# Changing a nanobody against a viral structural protein

The target was a viral structural protein, possibly a single domain of it.

Target sequence: MEIYIELLRPVNPTGRSFITNVYGAILAKDKELIEKYKKEIMRNIPKLGFKMEEAIGRGKLISGTIAIVIDDVTKEPKKIYTKDIKVWNIEGTLSEKKEVEIF

Starting nanobody, numbered sequentially along its chain: EVQLLESGGGEVQPGGSLRLSCAASGFTSEIILMSWYRQAPGKQREWVSTILDDGSTRYAESVKGRFTISRDNAKNTLYLQMSSLRAEDTAVYYCATLDADDPPEDFEGFKYWGQGTLVTVKP

In silico complex, binder last:
């Protein structure tokens, strides 16, 4: 059986926020999976991020779906892969002339 | 008690080399990644390098080719070999770890940090 978690906001796949967002999305989707297999999941989140950077290049952000294949009875994770990934580029930095203010 | 202790900082001439160490103790579970960060006075803490438990490494662009991260898993010790040092490398260097049992509960992603070791590259 597969579970799907959504990365709704663009994140740097090798950044610290990738680990936090992926972990949090798994926990929100299936707490029991985290409770039973936390160590295996945590080992693989950074490796997934490194593989994604290798595939898309440095300086990119991603959003989309991560799929986890699990055993129907034990919930043992068998495979983690990406699905429908959107790749984002940083367009630039807001110039000083265009900075905005709120009182 | 979990502790991270950086050492190996000091003063060095431009173009010089230093080797930083981070000794990790008190962990009861596997450390899945280790990272170096640095903070110059008046600046935000910035990421320097990360090494995973399978030996995979990544480097910030500003240090790539000059710094080498490594770890000794038997001793739970992280190293940063720095070469071709420049004035902009002057900072307090921190190590940070994430273990398999203590996942990030906030957006920072690291539960354990050291106190830091100062590296000063003379003008």

All structures and outcomes were computed predictions, with nothing measured in a laboratory.

## Design 1: Pro103 to Glu

Pro103, in the binder's CDR3 loop, rested against target Tyr23 and Met42. Changing it to Glu made for an essentially unchanged binder in the prediction, so the starting sequence remained the working design. Glu103 formed a salt bridge with target Lys38, which may have offset the packing that proline had supplied.

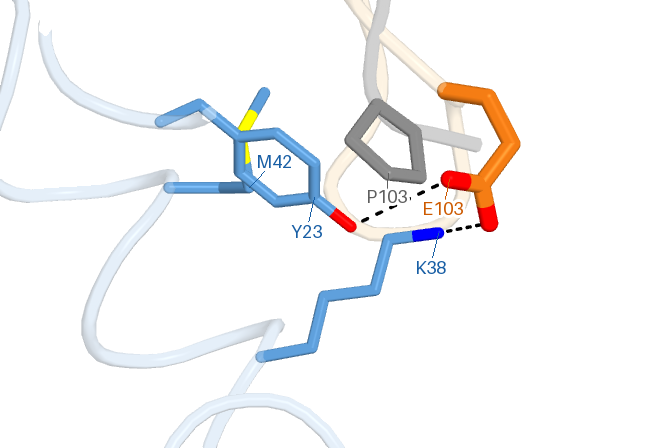
Pro103 (gray) changed to Glu (orange), with target Tyr23, Lys38 and Met42 in blue. Each close-up shows one of several predicted models, with close polar atoms joined by dashes; the text counts only contacts that most of the models share.

## Design 2: Leu33 to Trp

Leu33 in CDR1 touched target Pro46. Trp seemed to hurt predicted binding severely and was discarded. The binder could no longer be placed reliably, perhaps because the bulky indole did not fit where leucine had.

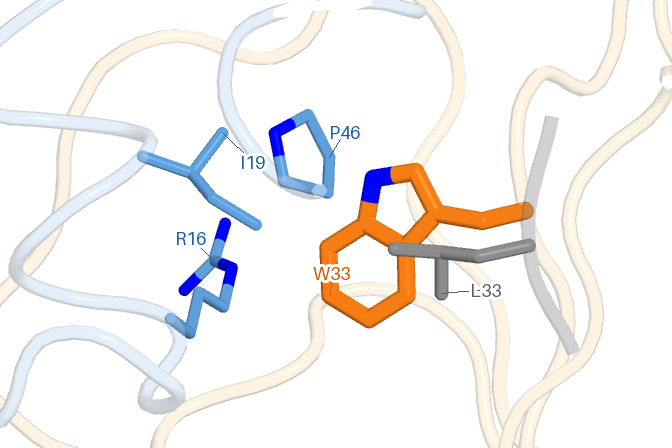
Leu33 to Trp, with target Arg16, Ile19 and Pro46.

## Design 3: Arg58 to Val

The binder's Arg58, in CDR2, lay against target Phe50, hydrogen-bonded to its backbone and formed a salt bridge with target Glu53. Val brought a large predicted loss in affinity and was rejected. No dependable arrangement emerged, plausibly because a short nonpolar side chain could make neither polar interaction.

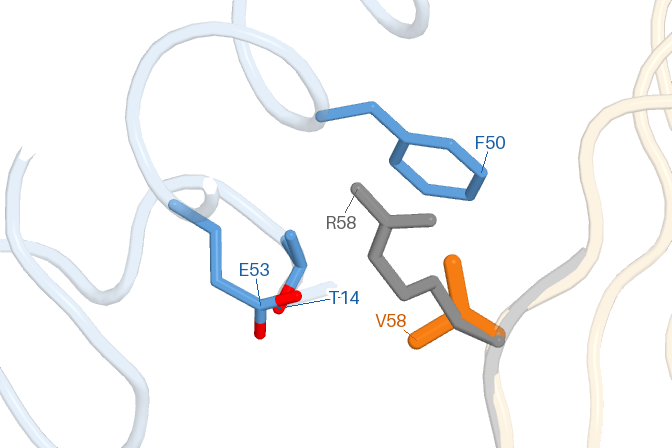
Binder Arg58 to Val, overlaid on the earlier pose, with target Thr14, Phe50 and Glu53.

## Design 4: Glu108 to Gly

Glu108 in CDR3 leaned on target Arg16. Gly left the modelled binder about as good as before and was not adopted. Its backbone hydrogen-bonded to the same arginine, suggesting that the glutamate side chain was dispensable.

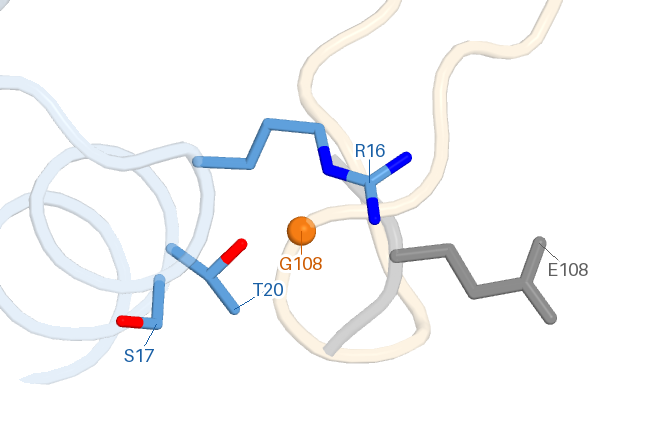
Glu108 to Gly, with target Arg16, Ser17 and Thr20.

## Design 5: Ala100 to Val

Ala100 in CDR3 contacted target Lys39. Val appeared neutral for predicted binding, and Ala stayed. Val100 preserved the contact and binder Thr50 reached target Phe50, but binder Asp101 lost its salt bridge to target Lys39. These shifts may have cancelled out.

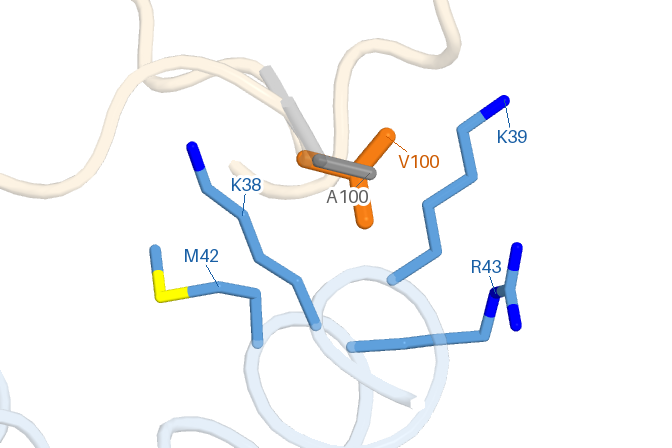
Ala100 to Val, with target Lys38, Lys39, Met42 and Arg43.

## Design 6: Arg58 to Met

Binder Arg58, the CDR2 partner of target Phe50 and Glu53, was next changed to Met. The prediction indicated a loss in affinity, so Arg remained. Although the complex was too uncertain to interpret, the result suggested that a long, flexible chain could not replace arginine's charge and hydrogen bonding.

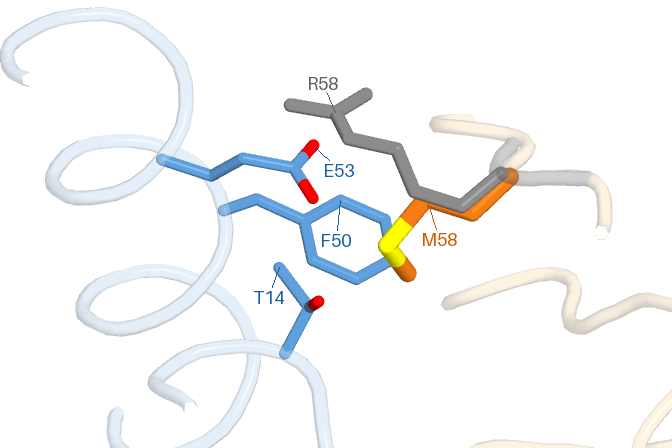
Binder Arg58 to Met, overlaid on the earlier pose, with target Thr14, Phe50 and Glu53.

## Design 7: Phe107 to His

Phe107 in CDR3 sat against target Thr20. His made for a better predicted binder and entered the working design. His107 held no consistent target contact, while binder Thr50 gained one with target Phe50. A more polar ring may have suited this spot, but the contacts did not clearly explain the gain.

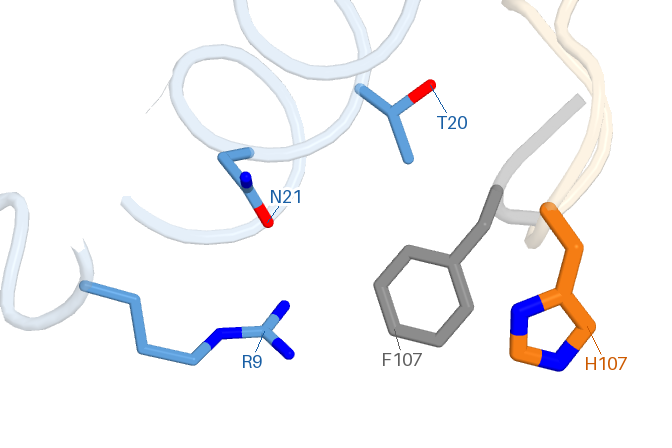
Phe107 to His, with target Arg9, Thr20 and Asn21.

## Design 8: Leu52 to Ser

Leu52 in CDR2 nestled among target Pro46, Lys47 and Phe50. Ser appeared to weaken computed binding greatly and was dropped. No convincing complex formed, probably because small, polar serine could not cover this largely nonpolar patch.

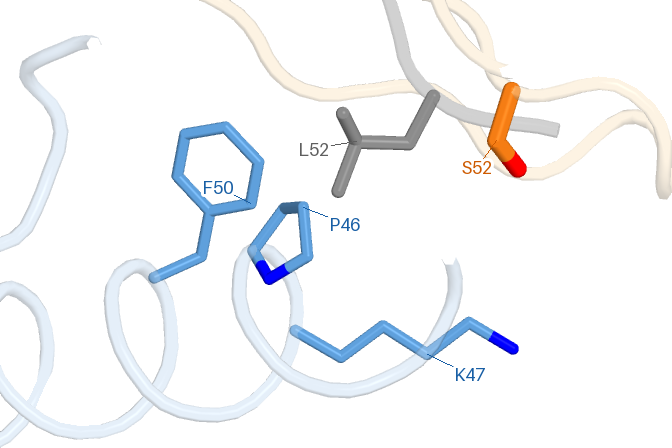
Leu52 to Ser, with target Pro46, Lys47 and Phe50.

## Design 9: Asp101 to Pro

Asp101 in CDR3 made a backbone hydrogen bond to target Lys38 and a salt bridge with target Lys39. With Pro, expected affinity fell sharply, and Asp was retained. The binder's placement became uncertain. Proline removed the charge and may also have distorted the loop.

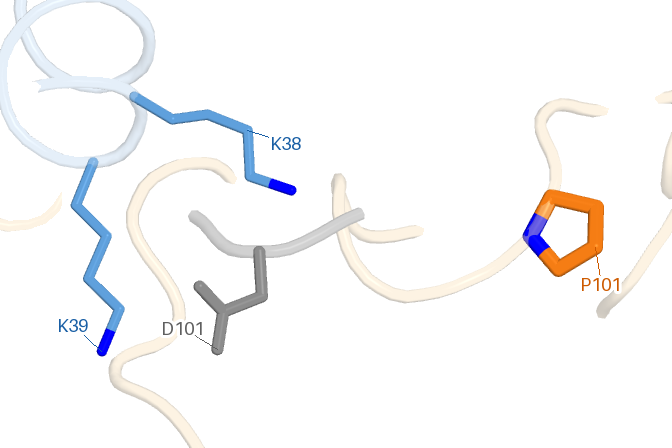
Asp101 to Pro, overlaid on the earlier pose, with target Lys38 and Lys39.

## Design 10: Asp53 to Gln

Asp53 in CDR2 formed salt bridges with target Arg43 and Lys47. Gln gave a worse binder in the model and was set aside. It only grazed Arg43, and binder Thr50 parted from target Phe50. A neutral amide was presumably a poor partner for these basic residues.

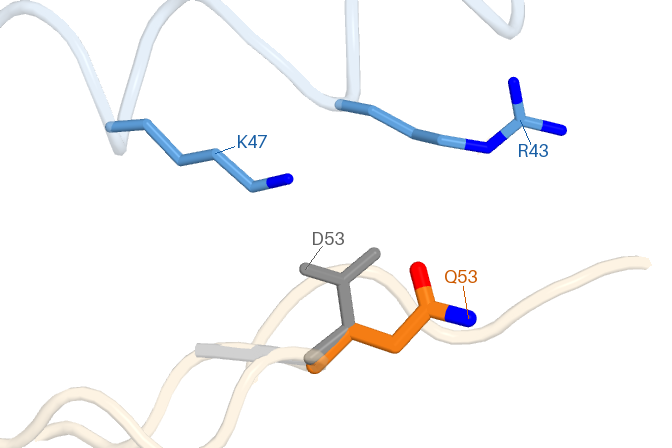
Asp53 to Gln, with target Arg43 and Lys47.

## Design 11: Phe110 to Leu

Phe110 in CDR3 lay against target Arg16. Leu seemed to leave predicted binding about the same and was not kept. It made no lasting target contact, implying that the ring's packing had contributed little.

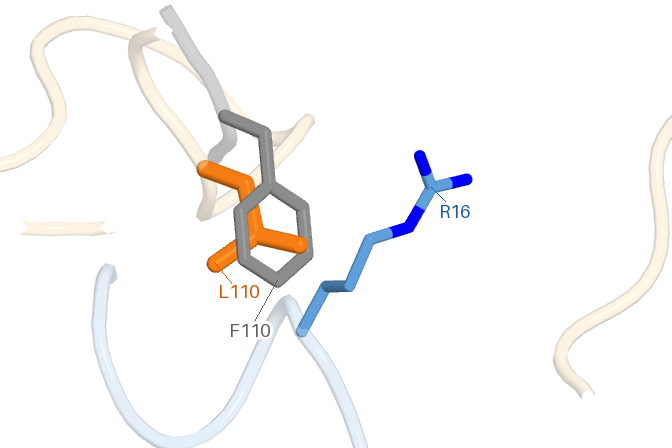
Phe110 to Leu, with target Arg16.

## Design 12: Pro104 to Gly

Pro104 in CDR3 fitted against target Ile19, Thr20 and Met42. Gly caused a large loss in computed affinity and was rejected. The model found no reliable way to seat the binder. Losing the ring probably cost both nonpolar contact and loop rigidity.

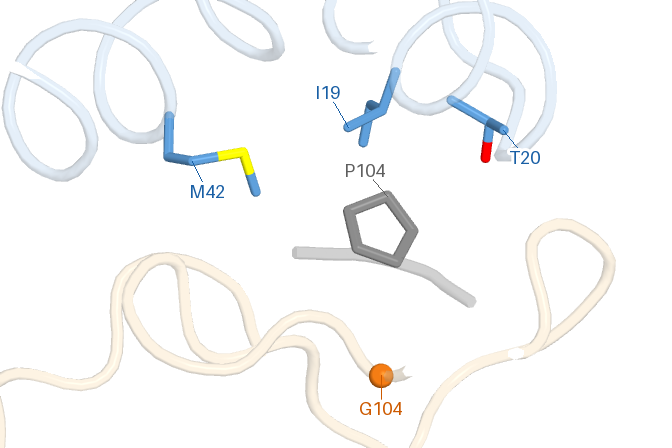
Pro104 to Gly, overlaid on the earlier pose, with target Ile19, Thr20 and Met42.

## Design 13: Pro103 to Tyr

In the working design, Pro103 of CDR3 touched target Tyr23. Changing it to Tyr produced a poorer predicted binder, so Pro stayed. Tyr103 reached target Tyr23 and Leu27, but binder Asp101 lost its salt bridge to target Lys39, and binder Pro104 left target Ile19. The large ring may have displaced its neighbours.

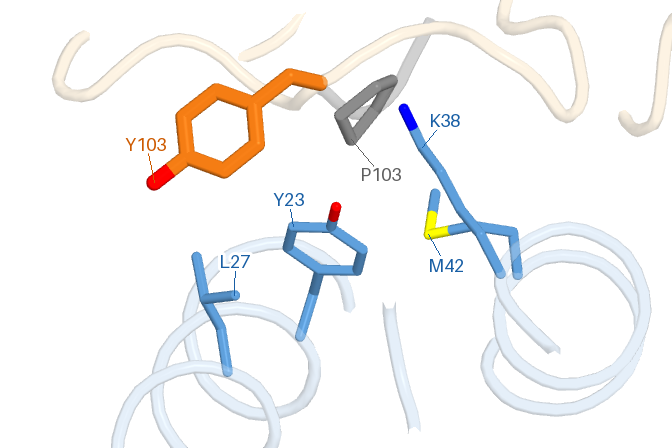
Pro103 to Tyr, with target Tyr23, Leu27, Lys38 and Met42.

## Design 14: Asp101 to Tyr

Asp101, which linked CDR3 to target Lys38 and Lys39, was changed to Tyr. This seemed to damage modelled binding badly and was discarded. No trustworthy complex resulted. Since Tyr and Pro both removed the negative charge, its loss was a plausible common cause, although poor fit could also have contributed.

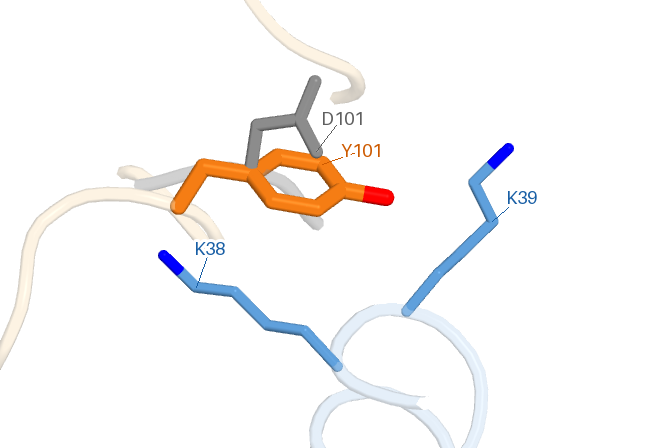
Asp101 to Tyr, with target Lys38 and Lys39.

## Design 15: Pro103 to Leu

Pro103, the CDR3 neighbour of target Tyr23, was changed to Leu. The calculation pointed to lower affinity, and the working design stood. Leu103 still touched Tyr23, and binder Gly109 gained a backbone hydrogen bond to target Arg16. However, binder Leu98 and Pro104 lost target Ile19, and binder Ile32 lost target Arg43, suggesting that nonpolar bulk shifted the fit.

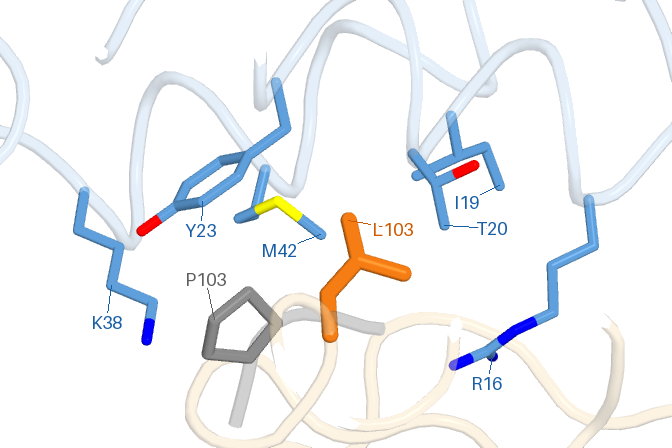
Pro103 to Leu, with target Arg16, Ile19, Thr20, Tyr23, Lys38 and Met42.

## Design 16: Pro103 to Asp

Pro103 in CDR3, still resting on target Tyr23, was changed to Asp. This made for a better modelled binder, which became the working design. Asp103 hydrogen-bonded to Tyr23 and formed a salt bridge with target Lys38. Binder Asp102 and Gly109 gained backbone hydrogen bonds to target Lys38 and Arg16, respectively, while binder Glu108 lost its own to Arg16 and binder Pro104 left target Ile19. The short acid apparently satisfied both Tyr23 and Lys38, whereas Glu, tested in the starting sequence, had engaged only the lysine.

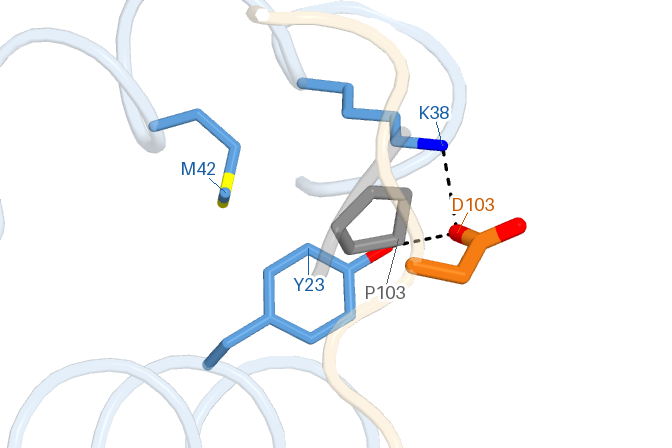
Pro103 to Asp, with target Tyr23, Lys38 and Met42.

## Design 17: His107 to Glu

His107 in CDR3 now just brushed target Arg16. Glu appeared to hurt predicted binding severely, so His remained. Glu107 scarcely reached target Thr20. Binder Glu105 met target Tyr23, but binder Asp103 lost its hydrogen bond and salt bridge, and binder Pro104 left Thr20. Another charge in this already acidic loop may have rearranged it.

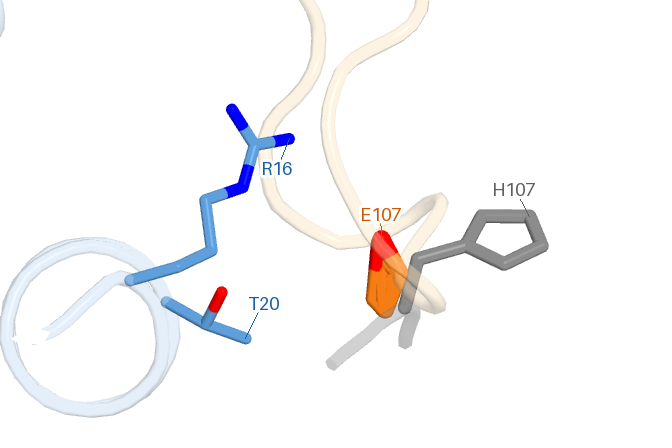
His107 to Glu, with target Arg16 and Thr20.

## Design 18: Glu30 to Asp

Glu30 in CDR1 lay along target Arg43 and formed a salt bridge with it. Asp made no real difference to expected affinity and was not adopted. The salt bridge survived without the packing, suggesting that charge mattered more than length.

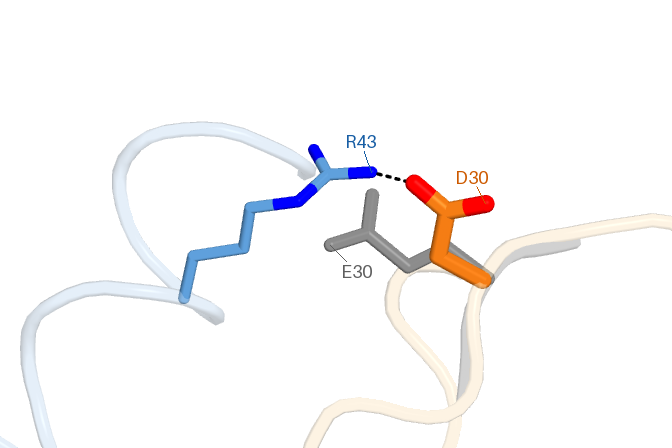
Glu30 to Asp, with target Arg43.

## The resulting design

Design 16 was the best overall, carrying Phe107 to His and Pro103 to Asp. It was predicted to bind far better than the starting nanobody, with moderate confidence in its modelled interface.

Final sequence: EVQLLESGGGEVQPGGSLRLSCAASGFTSEIILMSWYRQAPGKQREWVSTILDDGSTRYAESVKGRFTISRDNAKNTLYLQMSSLRAEDTAVYYCATLDADDDPEDHEGFKYWGQGTLVTVKP

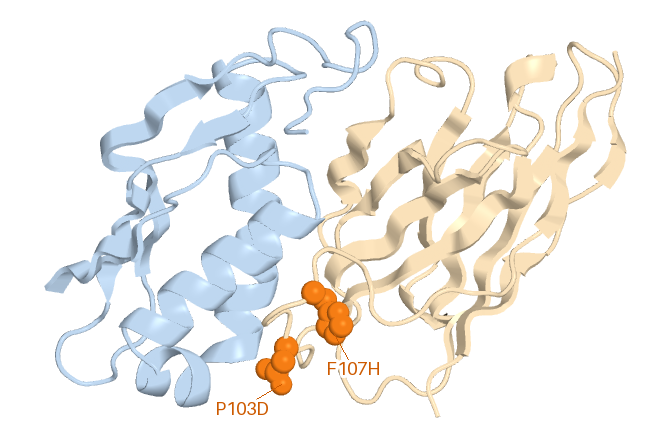
The final complex, with the target pale blue, the binder pale orange and binder His107 and Asp103 as orange spheres.

## What the predictions favored

The predictions favored acidic side chains facing the target's basic helical surface: binder Asp53 near target Lys47, Asp101 near target Lys38 and Lys39, and Asp103 between target Tyr23 and Lys38. Either acid served at binder position 30.

They also favored compact nonpolar contacts, with binder Leu33 on target Pro46, Leu52 on the patch around target Phe50, and Pro104 against target Met42. Binder Arg58 added reach, hydrogen bonding and a positive charge for target Glu53. Binder positions 100, 108 and 110 tolerated the changes tried, and His did best at 107.

The binder changes to avoid, by these predictions, were adding hydrophobic bulk at 33 or 103, shrinking 52 or 104, removing the charge at 53, 58 or 101, and placing Glu at 107. Added negative charge appeared to help only where it met a suitable partner without unsettling the loop.